# Minibinder replacements against a blue copper domain protein

The target is a blue (type 1) copper domain-containing protein from Bacteroidota.

Target sequence: MKYTLIIVFLFVLSSCVYNNNKEDLPTPSLGGSANNGLNKTTVNALASSFSPASITVSIGDTVEWINNTGFHNVNGTLTTFPSNPVPFGNAVANSPWTYIFVFTIAGTYSYQCDVHAPGMAGTIIVQ

Starting binder sequence: SNMSPDERFDEKMSELQEATIDFLERFRENPEAAGISKEEAKKVLAAFAEQARKIREEYKKAKQ

Predicted starting complex, target first:
Amino acid sequence: MKYTLIIVFLFVLSSCVYNNNKEDLPTPSLGGSANNGLNKTTVNALASSFSPASITVSIGDTVEWINNTGFHNVNGTLTTFPSNPVPFGNAVANSPWTYIFVFTIAGTYSYQCDVHAPGMAGTIIVQ
Amino acid sequence: SNMSPDERFDEKMSELQEATIDFLERFRENPEAAGISKEEAKKVLAAFAEQARKIREEYKKAKQ
């Protein structure tokens, strides 16, 4: 019963409650409101590093990885980082690409670029 | 189904992530069309977060 309501709730959300004011979101700026649960934070994949390499975000925040520099990926899999609360990441690909993930579970997440590991790595602290 | 616990977990988490991203993109793109407040949007995100926790707990039980 409880899980059936959650499934129906998700469908209703995508069709019935998707009426909101994007311009009036409670985010005065992406940089200034990163901890309120509706923000997007950007991480750049540079030649051999993620910038910034460590970020702290709020539960519900989106992280957007942007690659304009070469062959990279985001590997936050449980195979490589078994202490991550949930897995995330994308396949190795040449620039340009963008990868987006919404962090809904609090904890500390580690990830790396598989092409440039171990030196190209990062941390997301979700609180 | 013939899915392993790992495959079921990955499928459920991927579907939930796609739904969460779709909600946030639509909310950010056209908030007036959605007709919900920022506080209501946070409640929707909390519901997605609860579902993610339940999927993770189901996976942990299946892997014991």
């Amino acid at each position: 019963m409880k899980y059936t309501l959650i499934i129906v709730f998700l469908f209703v959300l995508s069709s019935c409650v998707y009426n909101n004011n994007k311009e009036d979101l409670p985010t005065p700026s992406l940089g200034g409101s990163a901890n309120n649960g509706l923000n997007k934070t950007t991480v750049n994949a540079l030649a051999s590093s993620f910038s910034p390499a460590s970020i702290t975000v709020s539960i519900g925040d989106t992280v957007e990885w942007i690659n304009n520099t070469g062959f990279h990926n985001v590997n936050g899999t449980l195979t490589t980082f078994p202490s991550n609360p949930v897995p995330f990441g994308n396949a190795v690909a040449n620039s340009p690409w963008t990868y987006i993930f919404v962090f809904t579970i609090a904890g500390t997440y580690s990830y790396q670029c598989d092409v440039h590991a171990p030196g190209m790595a990062g941390t997301i602290i979700v609180q | 189904s013939n899915m392993s616990p790992d495959e079921r977990f990955d499928e459920k988490m991927s579907e939930l992530q796609e739904a969460t991203i779709d909600f946030l993109e639509r909310f950010r793109e056209n908030p007036e069309a959605a007709g919900i407040s920022k506080e209501e949007a946070k409640k929707v995100l909390a519901a997605f977060a609860e579902q993610a926790r339940k999927i993770r707990e189901e996976y942990k039980k299946a892997k014991q």

All structures and binding outcomes here are computed predictions, and none has been checked by experiment.

## The two helices and their connecting loop

Does the mutant with phenylalanine 27 to leucine and lysine 54 to arginine bind worse than the incumbent, our starting design?

Prediction: Yes, worse. Binder Phe27, in helix 1, rests against target Leu38, while binder Lys54, in helix 2, has no stable contact. The mutant cannot be placed reliably, perhaps because leucine covers less of Leu38 than the ring does.

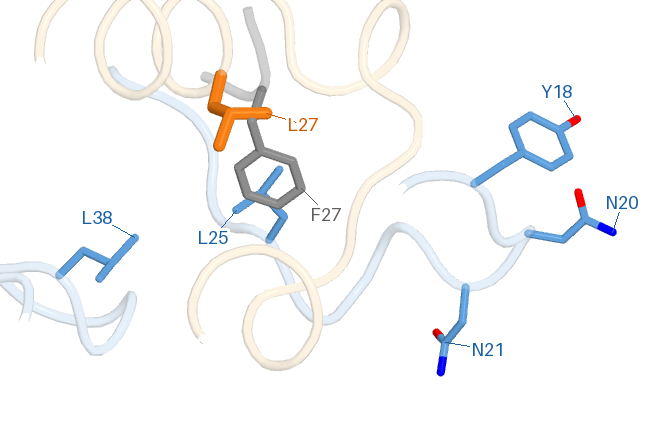
Phenylalanine 27 to leucine near target Leu25 and Leu38, with the old side chain gray, the new one orange and target residues blue. Throughout, dashed lines are the polar contacts of just the one model drawn; the text counts only contacts that most of the models share.

I need a binder at least as good as the incumbent. Does glutamate 25 to lysine with alanine 33 to arginine qualify?

Prediction: No, it falls short, and its pose is uncertain. Both replacements add positive charge, in helix 1 and the loop, but neither original residue holds the target, so contacts leave the loss unexplained.

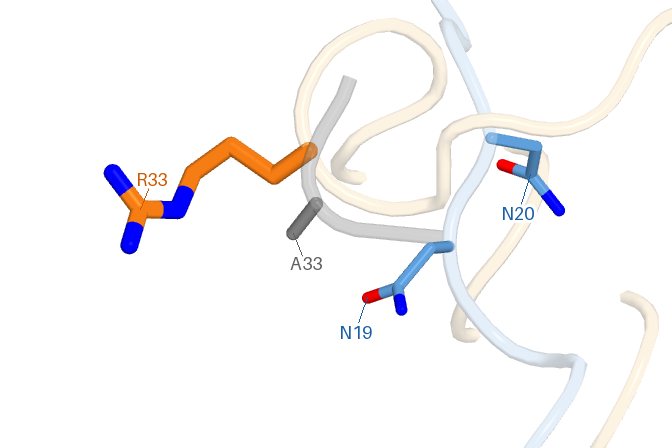
Alanine 33 to arginine, overlaid near target Asn19 and Asn20.

Alanine 47 to leucine plus glutamate 58 to methionine: good idea or bad for binding?

Prediction: Bad; binding drops. In binder helix 2, Ala47 only grazes target Phe9, and Glu58 has no regular partner. The greasier mutant finds no dependable pose, with no clear cause.

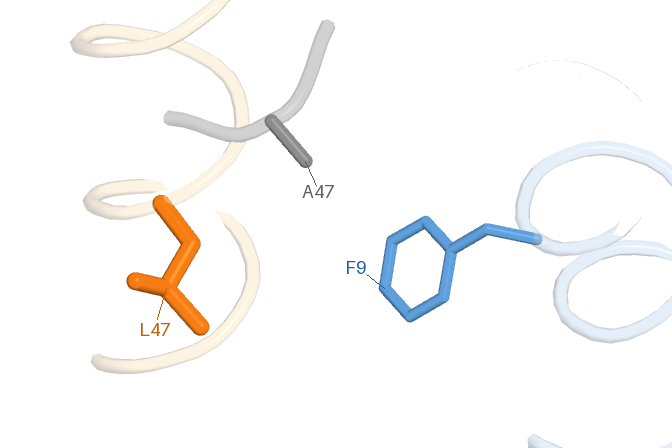
Alanine 47 to leucine, overlaid near target Phe9.

Does aspartate 22 to glutamate with valine 44 to glutamate enhance affinity over the incumbent?

Prediction: No, it is comparable. These positions, one on each helix, go from no lasting contact to brushing target Phe9 and Val12, respectively. The binder shifts, and its Arg53 leaves target Ile105. The incumbent stays.

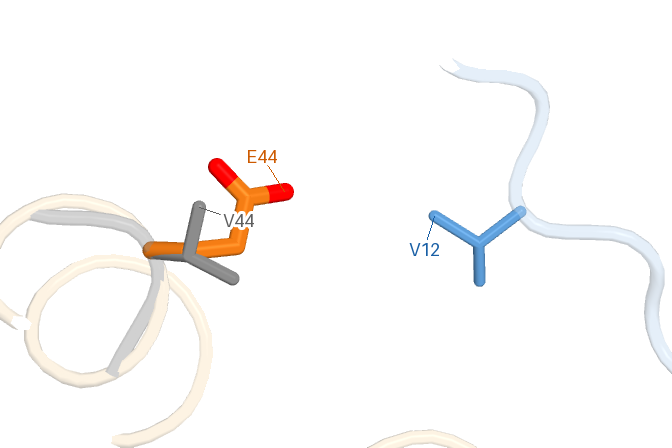
Valine 44 to glutamate near target Val12.

## Around target Leu38 and Val102

Is the mutant with threonine 20 to tryptophan and leucine 45 to threonine a worse binder than the incumbent?

Prediction: Yes, worse, with no trustworthy pose. Binder Thr20 lies against target Val102, and binder Leu45, in helix 2, against target Leu38. Tryptophan may crowd the first site, or threonine may be too short for the second.

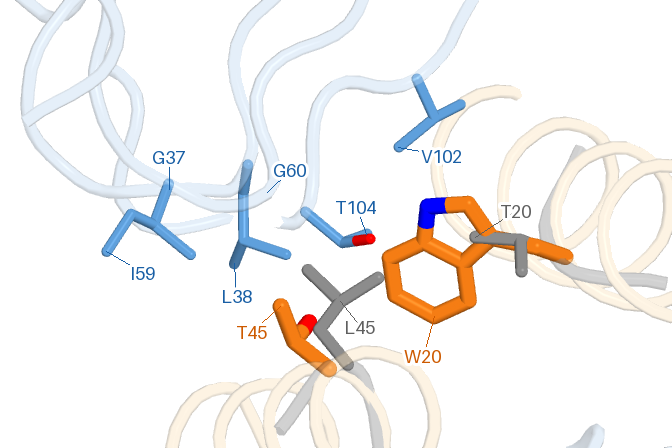
Threonine 20 to tryptophan and leucine 45 to threonine, overlaid near target Leu38 and Val102.

Can alanine 33 to threonine with lysine 38 to tyrosine at least match the incumbent?

Prediction: No, it falls short. Binder Ala33 has no stable contact, but binder Lys38, in helix 2, leans on target Leu38. A stiff ring may fit there less well than a flexible chain, though the mutant's placement is too uncertain to tell.

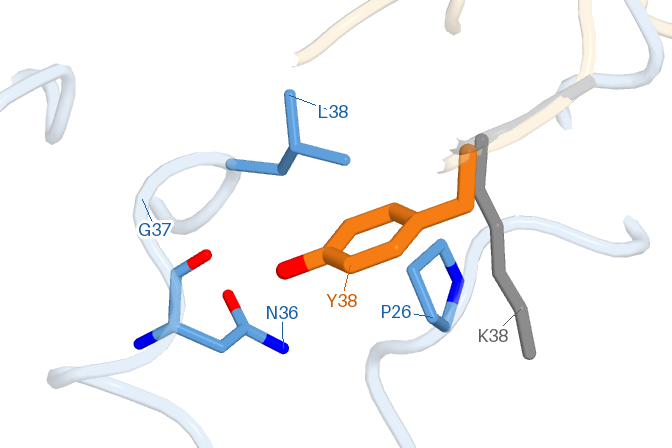
Lysine 38 to tyrosine, overlaid near target Asn36, Gly37 and Leu38.

Is arginine 28 to glutamine, together with valine 44 to threonine, a good idea for binding?

Prediction: No; binding drops and the pose becomes unclear. Binder Arg28, in helix 1, hydrogen-bonds to target Thr62 and the backbone of target Leu38, whereas binder Val44 holds nothing. The shorter glutamine probably cannot bridge both partners.

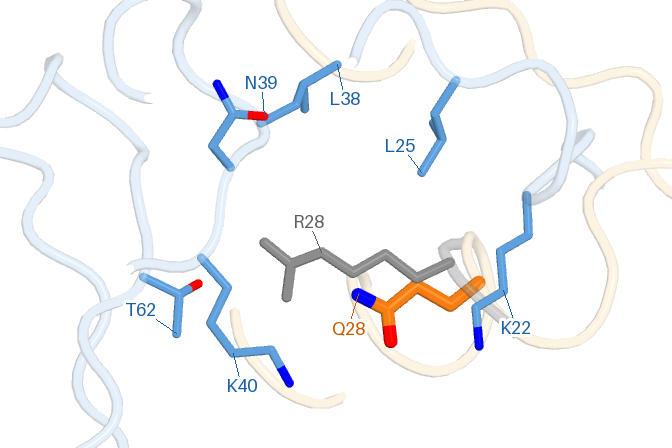
Arginine 28 to glutamine, overlaid near target Leu38 and Thr62.

Does arginine 28 to lysine with isoleucine 36 to leucine raise affinity above the incumbent's?

Prediction: No, it is diminished, and no reliable pose emerges. Lysine keeps the charge but lacks arginine's broad, forked hydrogen-bonding tip, so charge alone may not suffice. Binder Ile36, in the loop, only skims target Val17, but its replacement could also contribute.

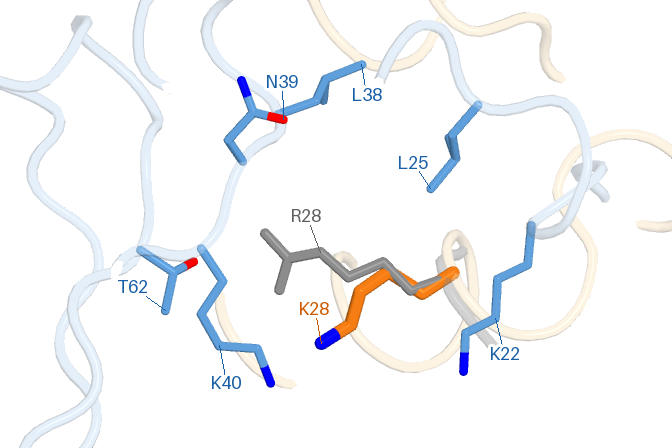
Arginine 28 to lysine, overlaid near target Leu38, Lys40 and Thr62.

## The loop and the flanking contacts

Does glutamate 25 to isoleucine with glycine 35 to arginine bind worse than the incumbent?

Prediction: Yes, worse, without a settled pose. Neither original residue has a steady target partner. Glycine allows unusual backbone angles, so replacing it might strain the binder's loop.

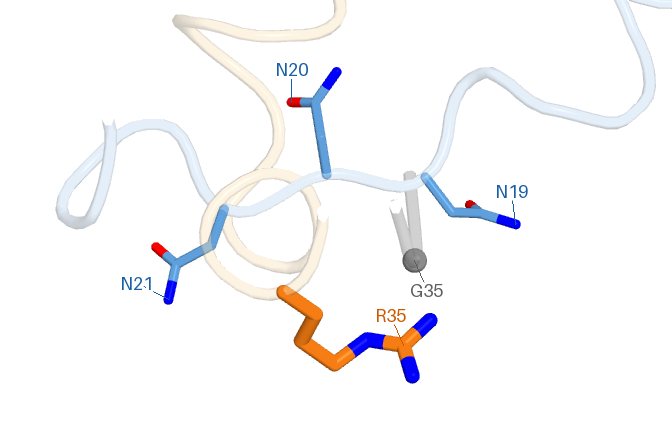
Glycine 35 to arginine, overlaid near target Asn19, Asn20 and Asn21.

I want nothing weaker than the incumbent. Will leucine 45 to aspartate with arginine 56 to glutamate do?

Prediction: No, it falls short. Binder Leu45 meets target Leu38, while binder Arg56, farther along helix 2, lies on target Pro85 and hydrogen-bonds to its backbone. Carboxylates offer neither a greasy surface nor a donor, which may be why no convincing pose remains.

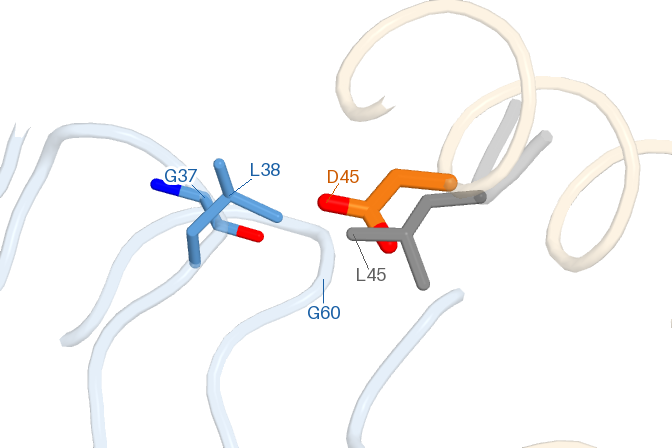
Leucine 45 to aspartate, overlaid near target Gly37, Leu38 and Gly60.

How about alanine 19 to leucine with arginine 53 to glutamine: good or bad for binding?

Prediction: Good; affinity rises greatly, and this mutant becomes the incumbent. Position 19, in helix 1, has no steady contact before or after. In helix 2, Gln53 only brushes target Ile105, which arginine pressed against. The binder resettles, bringing its Phe9, Lys43 and Leu45 onto target Val86, Thr27 and Leu30, respectively. The benefit may be indirect, and neither replacement can claim it alone.

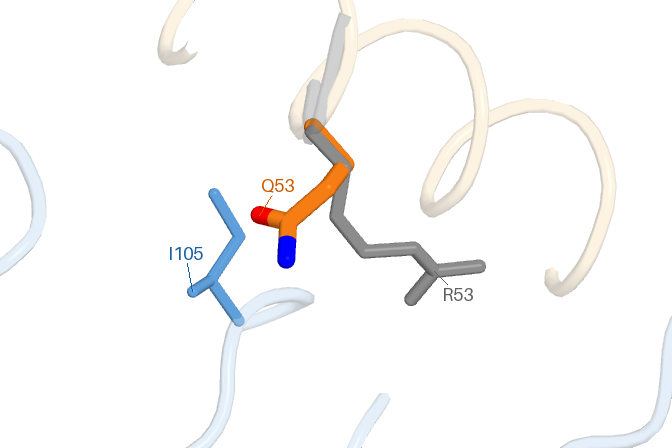
Arginine 53 to glutamine near target Ile105.

## Helix 2 along target Gly37 to Gly60

Does alanine 34 to phenylalanine with leucine 45 to aspartate improve on the incumbent's affinity?

Prediction: No, it is greatly diminished, with no credible pose. Binder Ala34, in the loop, has no regular partner, but the incumbent's Leu45 nestles against target Leu30, Gly37 and Gly60. Burying a short, charged side chain there is probably costly.

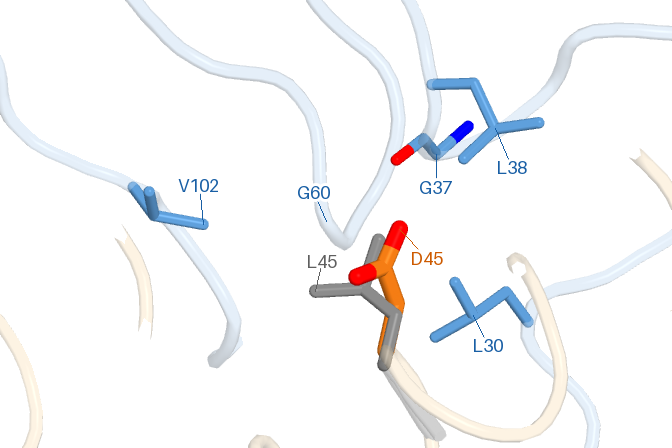
Leucine 45 to aspartate, overlaid near target Leu30, Gly37 and Gly60.

Is phenylalanine 23 to leucine with lysine 42 to leucine worse for binding than the incumbent?

Prediction: Yes, worse. Binder Lys42 hydrogen-bonds to the backbone of target Ser33 and Ala34 and touches target Asn35 and Leu38; leucine, unable to donate such bonds, keeps only Leu38. Position 23, in helix 1, goes from no stable contact to grazing target Leu5, and binder Tyr59 gains target Leu78. These additions apparently fail to compensate.

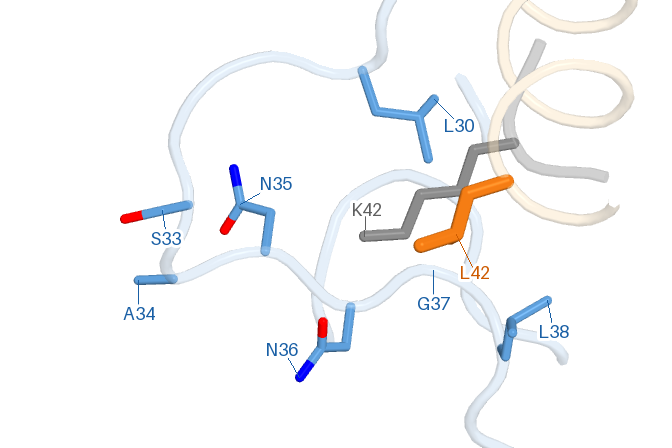
Lysine 42 to leucine near target Ser33, Ala34, Asn35 and Leu38.

The bar is the incumbent's binding. Does alanine 34 to serine with leucine 45 to glutamine clear it?

Prediction: Yes, and surpasses it, becoming the incumbent. Position 34 still has no steady contact. Binder Gln45 trades leucine's purely greasy contacts for hydrogen bonds to the backbone of target Gly37 and Gly60, while still resting on Gly60. A long, neutral amide plausibly reaches backbone that threonine and aspartate cannot, although serine may contribute too. As the pose moves, binder Leu24 gains target Leu38, and contacts with target Val86, Thr27 and Pro28 lapse.

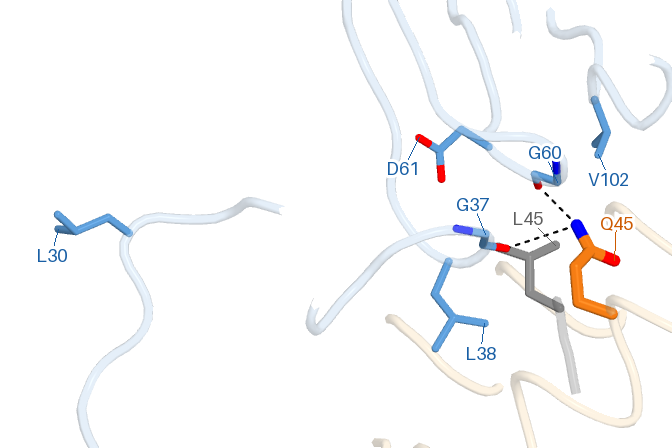
Leucine 45 to glutamine near target Gly37 and Gly60.

## Both helices against the target's strands

Glutamate 25 to arginine and arginine 28 to glutamate: does swapping these charges help or hurt?

Prediction: It hurts; binding drops sharply. Binder Glu25 grazes target Ile100, while binder Arg28 bonds to target Leu38 and Thr62 and lies against target Lys40. Neither new residue keeps a stable contact, and the displaced binder's Leu24 leaves target Leu38. Losing arginine's hydrogen bonds is a likely cause.

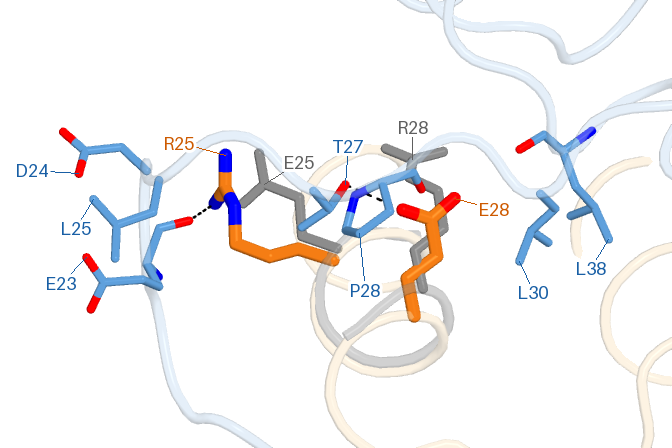
Glutamate 25 to arginine and arginine 28 to glutamate near target Leu25, Leu30 and Leu38.

Does glutamine 17 to methionine with glutamate 40 to threonine show enhanced affinity over the incumbent?

Prediction: No, it is much diminished, and the pose is unresolved. Binder Gln17, in helix 1, lies across target Phe101 and Val102 and hydrogen-bonds to the Val102 backbone. Methionine has similar length but no amide, which probably matters more than changing binder Glu40, a helix 2 residue that just skims target Val17.

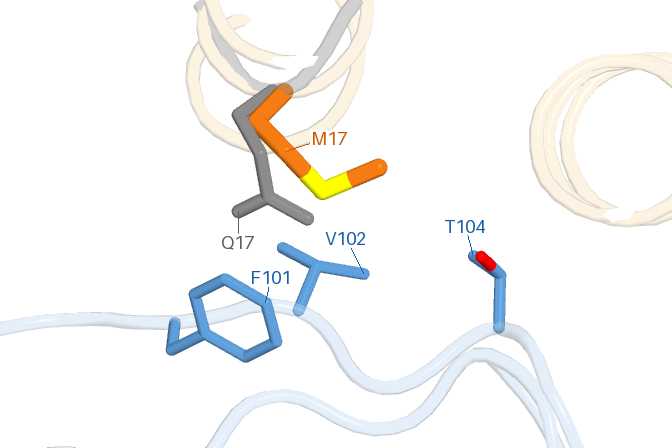
Glutamine 17 to methionine, overlaid near target Phe101 and Val102.

Is the mutant with glutamate 11 to arginine and alanine 49 to valine worse at binding than the incumbent?

Prediction: No, it is better, and takes over as incumbent. Position 11, in helix 1, has no steady contact either way. In helix 2, Val49 keeps alanine's contact with target Thr104 and adds target Ile59, suggesting that it fills spare room, though the pair is not separated. The pose adjusts: binder Gln45 gains target Leu38, binder Ala52 gains target Thr104, and binder Lys38 exchanges a hydrogen bond to target Asn35 for contact with Asn36. Binder Phe9 leaves target Val86 and Pro87.

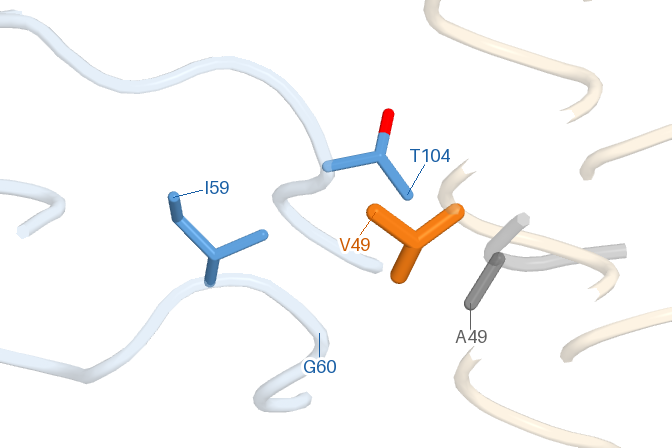
Alanine 49 to valine near target Ile59, Gly60 and Thr104.

Would threonine 20 to methionine with glutamine 45 to phenylalanine give me binding at least as good as the incumbent's?

Prediction: No, it falls far short. Binder Met20 adds target Thr104 to the existing Val102 contact. Binder Phe45 covers target Gly37, Leu38 and Gly60 but cannot make glutamine's bond to the Gly60 backbone. The binder shifts and its Phe9 regains target Val86 and Pro87, but its Glu25 loses a salt bridge to target Lys40, its Arg28 loses target Thr62, and its Lys38 leaves target Asn36. Added bulk seems to displace polar contacts.

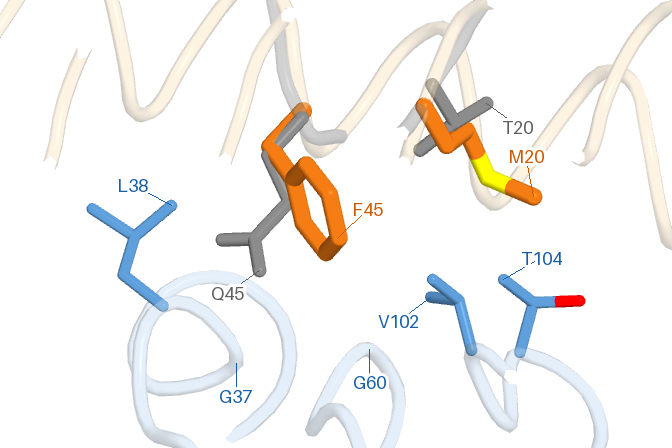
Threonine 20 to methionine and glutamine 45 to phenylalanine near target Leu38, Gly60, Val102 and Thr104.

## The whole interface

The best design carries Arg11, Leu19, Ser34, Gln45, Val49 and Gln53. It has a confidently modelled interface and is predicted to bind far better than the start.

Final sequence: SNMSPDERFDRKMSELQELTIDFLERFRENPEASGISKEEAKKVQAAFVEQAQKIREEYKKAKQ

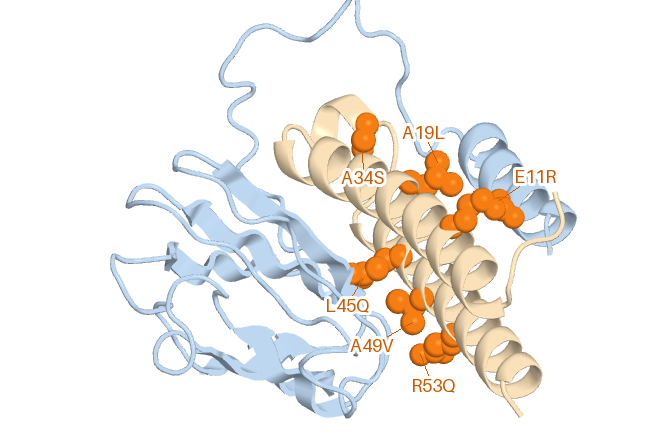
The final complex, with the target pale blue, the binder pale orange and the replaced side chains as orange spheres.

What does this target want from a binder?

The predictions favor long side chains that hydrogen-bond to target backbone: binder Gln17 to Val102, Arg28 to Leu38 and Asn39, Lys38 to Asn36, Gln45 to Gly60, Gln53 to Thr104 and Arg56 to Pro85. Binder Arg28 also bonds to target Thr62, and binder Glu25 pairs with target Lys40, despite sitting near target Glu64.

Between these anchors, they favor close, mostly nonpolar fits: binder Thr20 and Leu24 on target Val102, Ile21 on target Ile100, Phe27 and the chain of Lys42 on target Leu38, and Val49 on target Ile59 and Thr104.

They disfavor replacing binder Arg28, even with lysine, enlarging Thr20, swapping Gln17 or Lys42 for a purely greasy residue, and putting a short, charged or aromatic side chain at position 45. Because replacements come in pairs, each of these preferences remains an inference.